# Designing a nanobody against a HigA family antidote protein

A phenylalanine beside a glutamate on a helix is the landmark of this site on the target, a HigA family addiction module antidote protein from unclassified Candidatus Rokubacteria. All structures and binding effects described here are predicted by computer, and none is measured.

Target sequence: MKPRHPIHPGEILLEEFLRPAGLHQRQLAAKLGWTAAKLNELVKGKRGVTADSALDLAKALGTSPELWMNLQMMWDLRRAEIRRKAS

Starting nanobody: DVQLVESGGGLVQPGGSLRLSCAASGDIFLILRNGWYRQAPGKQRELVATITYSGRTDYADSVKGRFTISRDNAKNTVYLQMNSLRPEDTAVYYCNARIVDGSSRIRDYWGQGTLVTVSS

Computed backbone of the complex, before any changes:
């Protein structure tokens, strides 16, 4: 069995917050005060979560901001481990 | 590693109540989703209730209005409050959790089950 890839915070946002609630990205972007592009980039894993974004997500979704920051930290660390192993 | 341990099962008369608990321990970053399943003798395991991280719940039709799933994030514990129990609720109840571990991996975990017997 292949190891699972590390989870991006955007995958958590999409699969565990948006899809179960039937919440459209446009609706969430409006609530966050973000452009649709910014939110879509996060969902697709092309953009990371900054501290400011973590605060925005926490407020809009009723989570702690630490949830998002810790997901981002784990993503960054695992990606760095993969890169160092590949070099 | 992660372990799920159910408790709260037992023998109860029809119309009675029980509260099941499922405590998760180990290398847990985030519990994304919890579920309760049950399996009666000679039957297939069936979903009873689920709750997501955001608090969204879903129930099997046979238990709606009688059972309530809830979770305490601080304790990594999910509960199933079972009211108005009927003989057909007799089963082994299993908790399930979808968990992000400390290595940023998602896995599904299962408890070993707790027996609920509803008998007149």

Substitutions are always in the nanobody, numbered sequentially along the chain shown, and fall in its binding loops, CDR1 to CDR3. Each design is compared with the parent sequence, the best so far. The first parent, the starting nanobody, cannot be placed reliably on the target.

Design 1. Changing S to L at position 104 and I to L at position 106, both in CDR3, is predicted to impair binding. Neither this design nor its parent has a dependable placement, so contacts cannot explain the result. The parent stays.

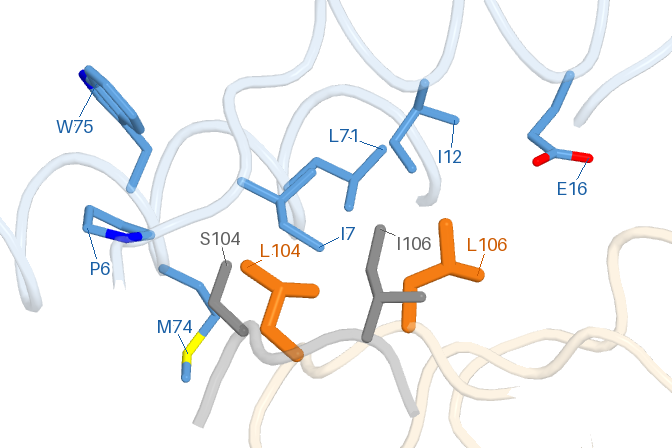
S to L at position 104 and I to L at position 106, with old side chains gray, new ones orange, and target residues including P6, I7 and M74 blue. Dashes in these pictures mark polar contacts in a single prediction; the text counts only contacts that most of the models share.

Design 2. With Y to L at position 53, in CDR2, the modelled interaction gets stronger. The nanobody now settles into place, with L53 against the target's F17 and L67. A compact aliphatic side chain probably fits this hydrophobic patch better than a bulky ring. The substitution is kept.

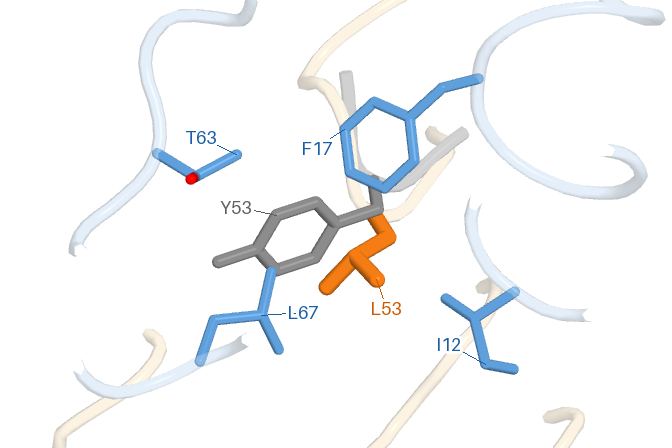
Y to L at position 53, with target I12, F17, T63 and L67.

Design 3. Next door, T to L at position 52 is predicted to boost binding greatly. Threonine makes no consistent target contact, whereas leucine rests on the target's P20. Its longer, nonpolar side chain plausibly reaches far enough to cover the proline ring. This becomes the parent sequence.

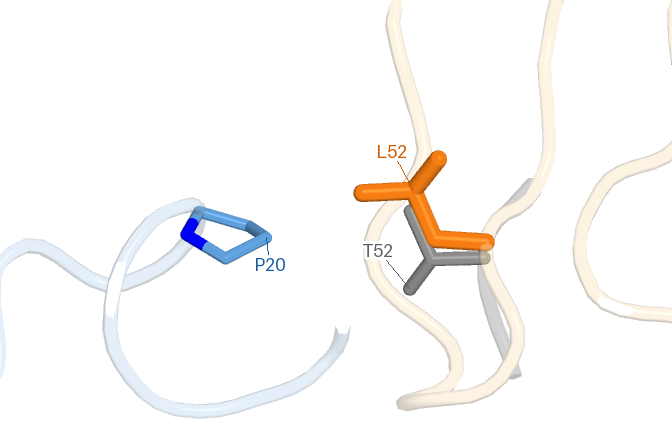
T to L at position 52, with target P20.

Design 4. In CDR1, L to R at position 32 is computed to be highly unfavorable. Arginine keeps leucine's contacts with target I12 and E16 and adds a salt bridge to E16, while nanobody R105 reaches target R4. However, nanobody L30 leaves target L67, and S104 loses both target M74 and its hydrogen bond to the target's I7 backbone. The charge pair apparently cannot repay these losses, and L32 stays.

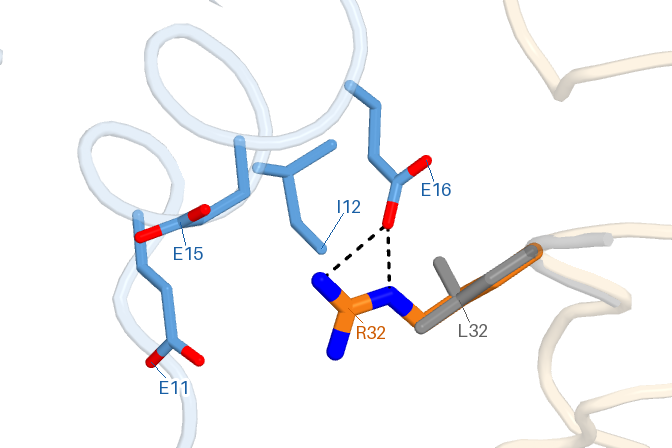
L to R at position 32, with target E11, I12, E15 and E16.

Design 5. Substituting S to W at position 104 makes the modelled interaction much weaker. Serine nestles against target P6 and M74 and hydrogen-bonds to the I7 backbone. Tryptophan touches I7, M74 and R78 but lacks that bond, suggesting that bulk is no replacement for a well-placed hydroxyl. S104 is retained.

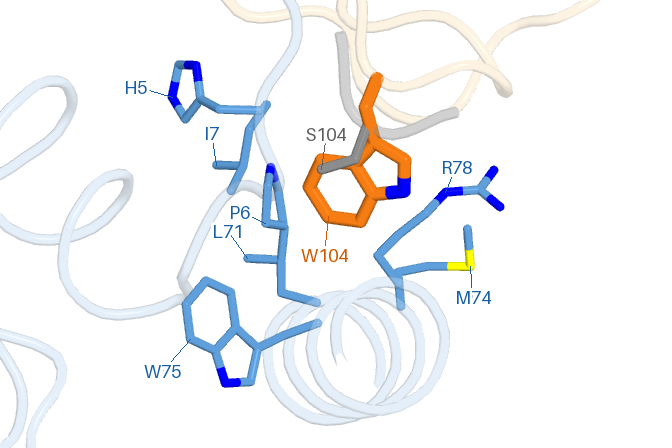
S to W at position 104, with target P6, I7, M74 and R78.

Design 6. The pairing of L to F at position 53 with S to A at position 104 scores far below the parent sequence and is dropped. In the parent, L53 now lies against target E16 and F17; the variant has no reliable placement. The added ring, the missing hydroxyl or both could be responsible.

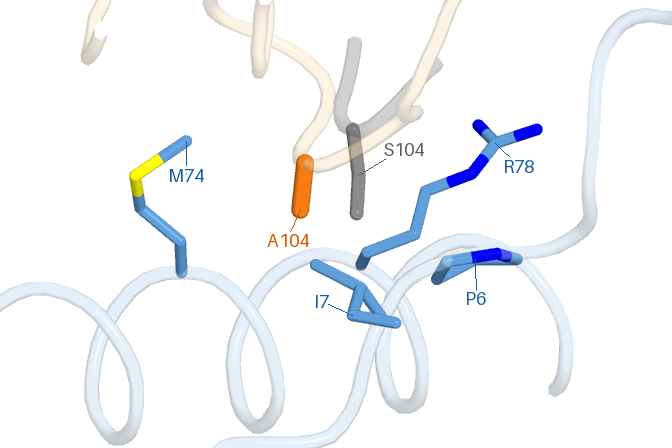
S to A at position 104, with target P6, I7, M74 and R78.

Design 7. Together, F to I at position 29 in CDR1 and S to D at position 103 in CDR3 are predicted to diminish binding sharply. In the parent, F29 covers target N70, L71 and M74, while S103 only grazes target R78. The variant's position is uncertain. Losing the broad aromatic contact may matter, but neither substitution is tested alone, and neither is kept.

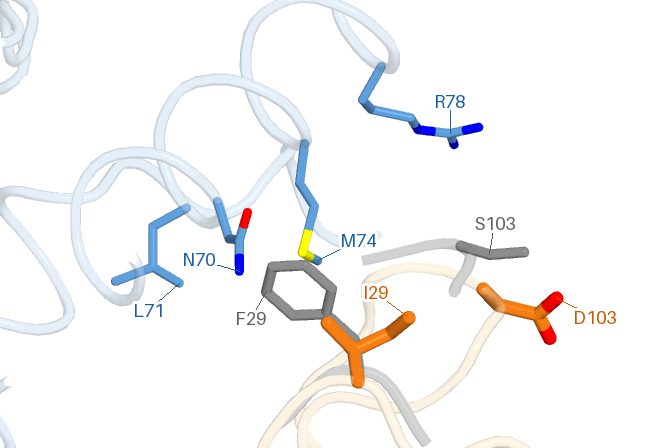
F to I at position 29 and S to D at position 103, with target N70, L71, M74 and R78.

Design 8. With D to Y at position 101, in CDR3, the modelled interaction gets much weaker. Aspartate brushes target M74, and tyrosine finds no lasting partner. Nearby, G102 loses its backbone hydrogen bond to target R78, and S104 loses its hold on target I7 and M74. The large ring may disturb the loop's shape. The parent is unchanged.

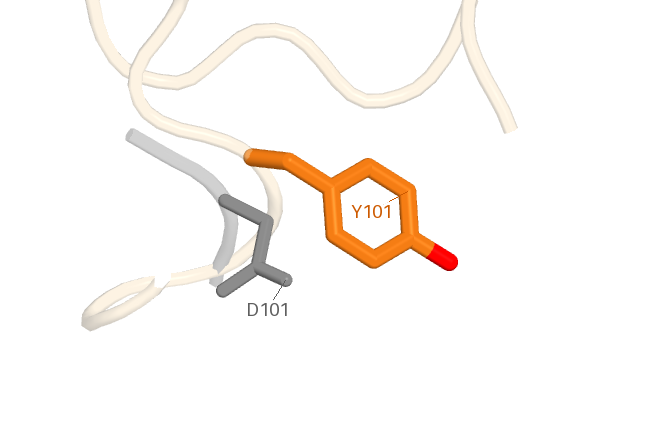
D to Y at position 101, with no target residue near enough to draw.

Design 9. Combining D to T at position 101 with G to R at position 102 is predicted to improve binding. Their own contacts are unchanged: T101 skims target M74, and the R102 backbone bonds to target R78. Elsewhere in CDR3, V100 gains contact with target M74, and R105 with target R4, despite the arginines' like charges. The loop may be better seated, though neither substitution can be credited alone. Both are carried forward.

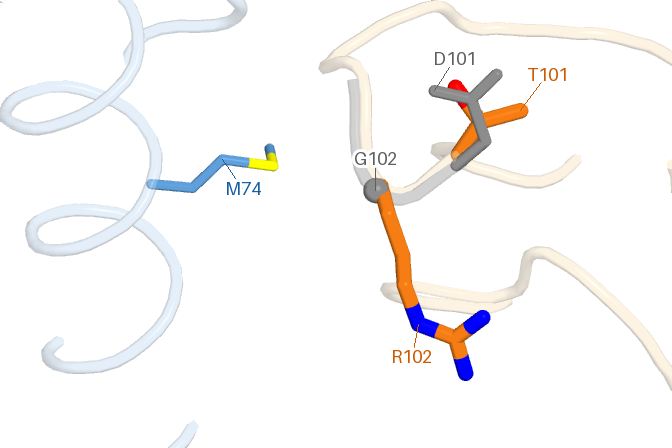
D to T at position 101 and G to R at position 102, with target M74.

Design 10. The substitution L to Y at position 32 scores far below the parent sequence. Leucine fits against target I12 and E16, whereas the tyrosine variant cannot be positioned with confidence. Like arginine, tyrosine may be too large and polar here. L32 remains.

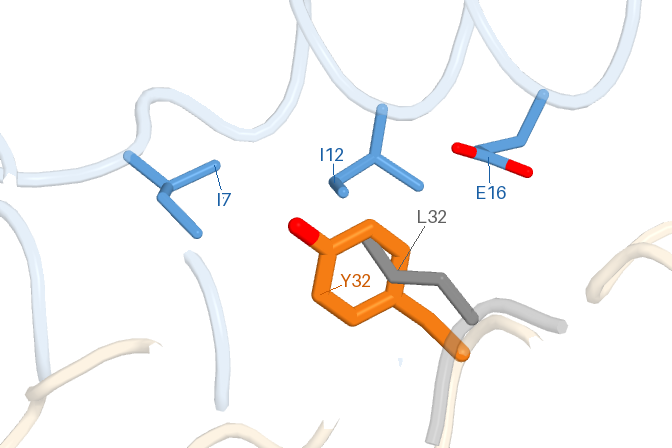
L to Y at position 32, with target I7, I12 and E16.

Design 11. In CDR2, R to G at position 56 leaves predicted binding about the same. Arginine makes only glancing contact with target P20 and A21, and glycine makes none that persists, so this side chain seems to contribute little. The parent keeps R56.

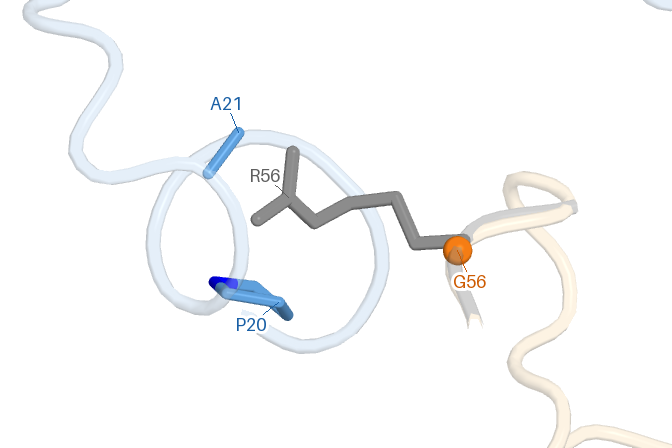
R to G at position 56, with target P20 and A21.

Design 12. Changing L to Y at position 53, which restores the starting residue, is computed to be strongly unfavorable. Tyrosine keeps target F17 but trades E16 for T63 and L67, and nanobody V100 loses target M74. The ring may nudge the nanobody enough to loosen CDR3. L53 stays.

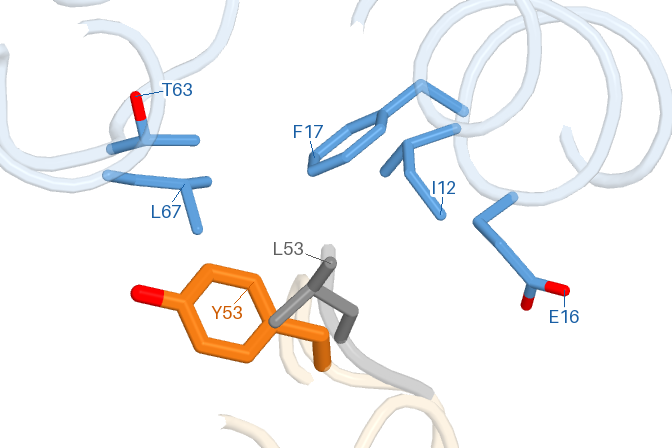
L to Y at position 53, with target E16, F17, T63 and L67.

Design 13. Also in CDR2, S to D at position 54 is predicted to impair binding severely. Both residues touch target F17, and nanobody R56 even gains a hydrogen bond to the target's P20 backbone, so the contacts do not explain the drop. A negative charge may be costly beside hydrophobic F17 and acidic E16. The substitution is discarded.

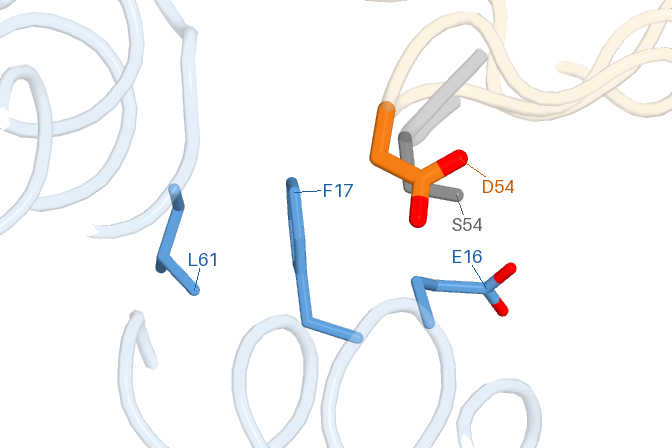
S to D at position 54, with target E16, F17 and L61.

Design 14. With L to K at position 53 and S to R at position 104, the modelled interaction gets far weaker. No trustworthy arrangement of the complex emerges. Long, charged side chains may suit neither leucine's place on target F17 nor serine's by target I7, though their effects cannot be separated. The parent stands.

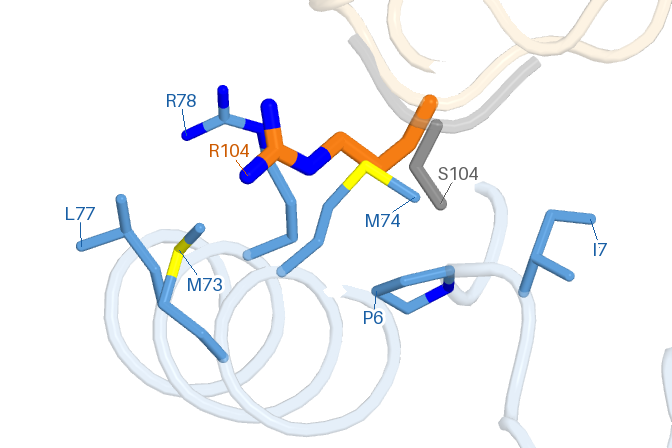
S to R at position 104, overlaid on the parent's pose, with target P6, I7, M74 and R78.

Design 15. Substituting S to V at position 104 is predicted to diminish binding greatly. Valine touches target P6, I7 and M74 but has no hydroxyl to bond with the I7 backbone, and nanobody V100 slips off M74. That even this modest side chain fares poorly suggests the hydrogen bond matters. S104 stays.

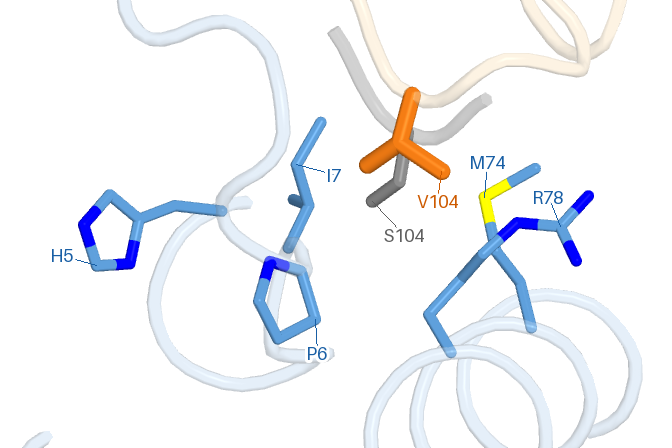
S to V at position 104, with target P6, I7 and M74.

Design 16. The combination of L to W at position 53 and R to Q at position 105 scores far below the parent sequence and is not kept. W53 touches target F17 and T63 and hydrogen-bonds to the E16 backbone, while Q105 meets target P3 instead of R4. The nanobody shifts: its R98 forms a salt bridge with target E16, which I106 also touches. Meanwhile S54, V100 and R102 lose target F17, M74 and R78, respectively. These losses appear to outweigh the gains.

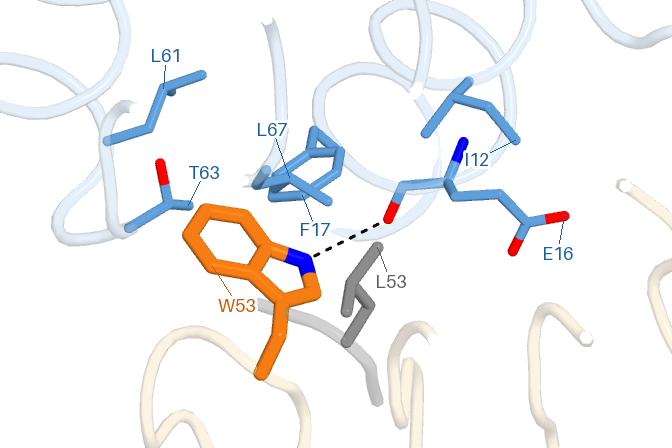
L to W at position 53, with target E16, F17, T63 and L67.

The best design overall is design 9, which differs from the start by L52, L53, T101 and R102. It is predicted to bind far better than the start, and its interface is modelled with confidence.

Final sequence: DVQLVESGGGLVQPGGSLRLSCAASGDIFLILRNGWYRQAPGKQRELVATILLSGRTDYADSVKGRFTISRDNAKNTVYLQMNSLRPEDTAVYYCNARIVTRSSRIRDYWGQGTLVTVSS

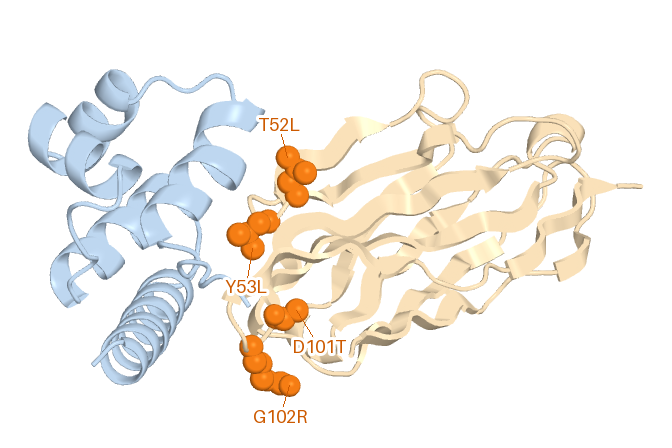
The whole final complex, with the target pale blue, the nanobody pale orange and side chains that differ from the start as orange spheres.

The predictions favor a binder that covers the target's helices with well-fitted hydrophobic side chains: leucine at 52 on target P20, at 53 on E16 and F17, and at 32 on I12 and E16. Nanobody F29 lies on target N70, L71 and M74, L30 on L67, V100 on M74 and I106 on I7, although no single substitution tests these. Small, neutral serine is favored at 54, beside target F17, and at 104, where it bonds to the I7 backbone. The pair T101 and R102 is also favored, and preserves the backbone bond to target R78.

The predictions disfavor aromatic rings at 53, arginine or tyrosine at 32, aspartate at 54, tyrosine at 101 and every tested replacement of S104. A new salt bridge or hydrogen bond is not enough by itself, particularly when CDR3 loses its contacts with the target's I7, M74 or R78.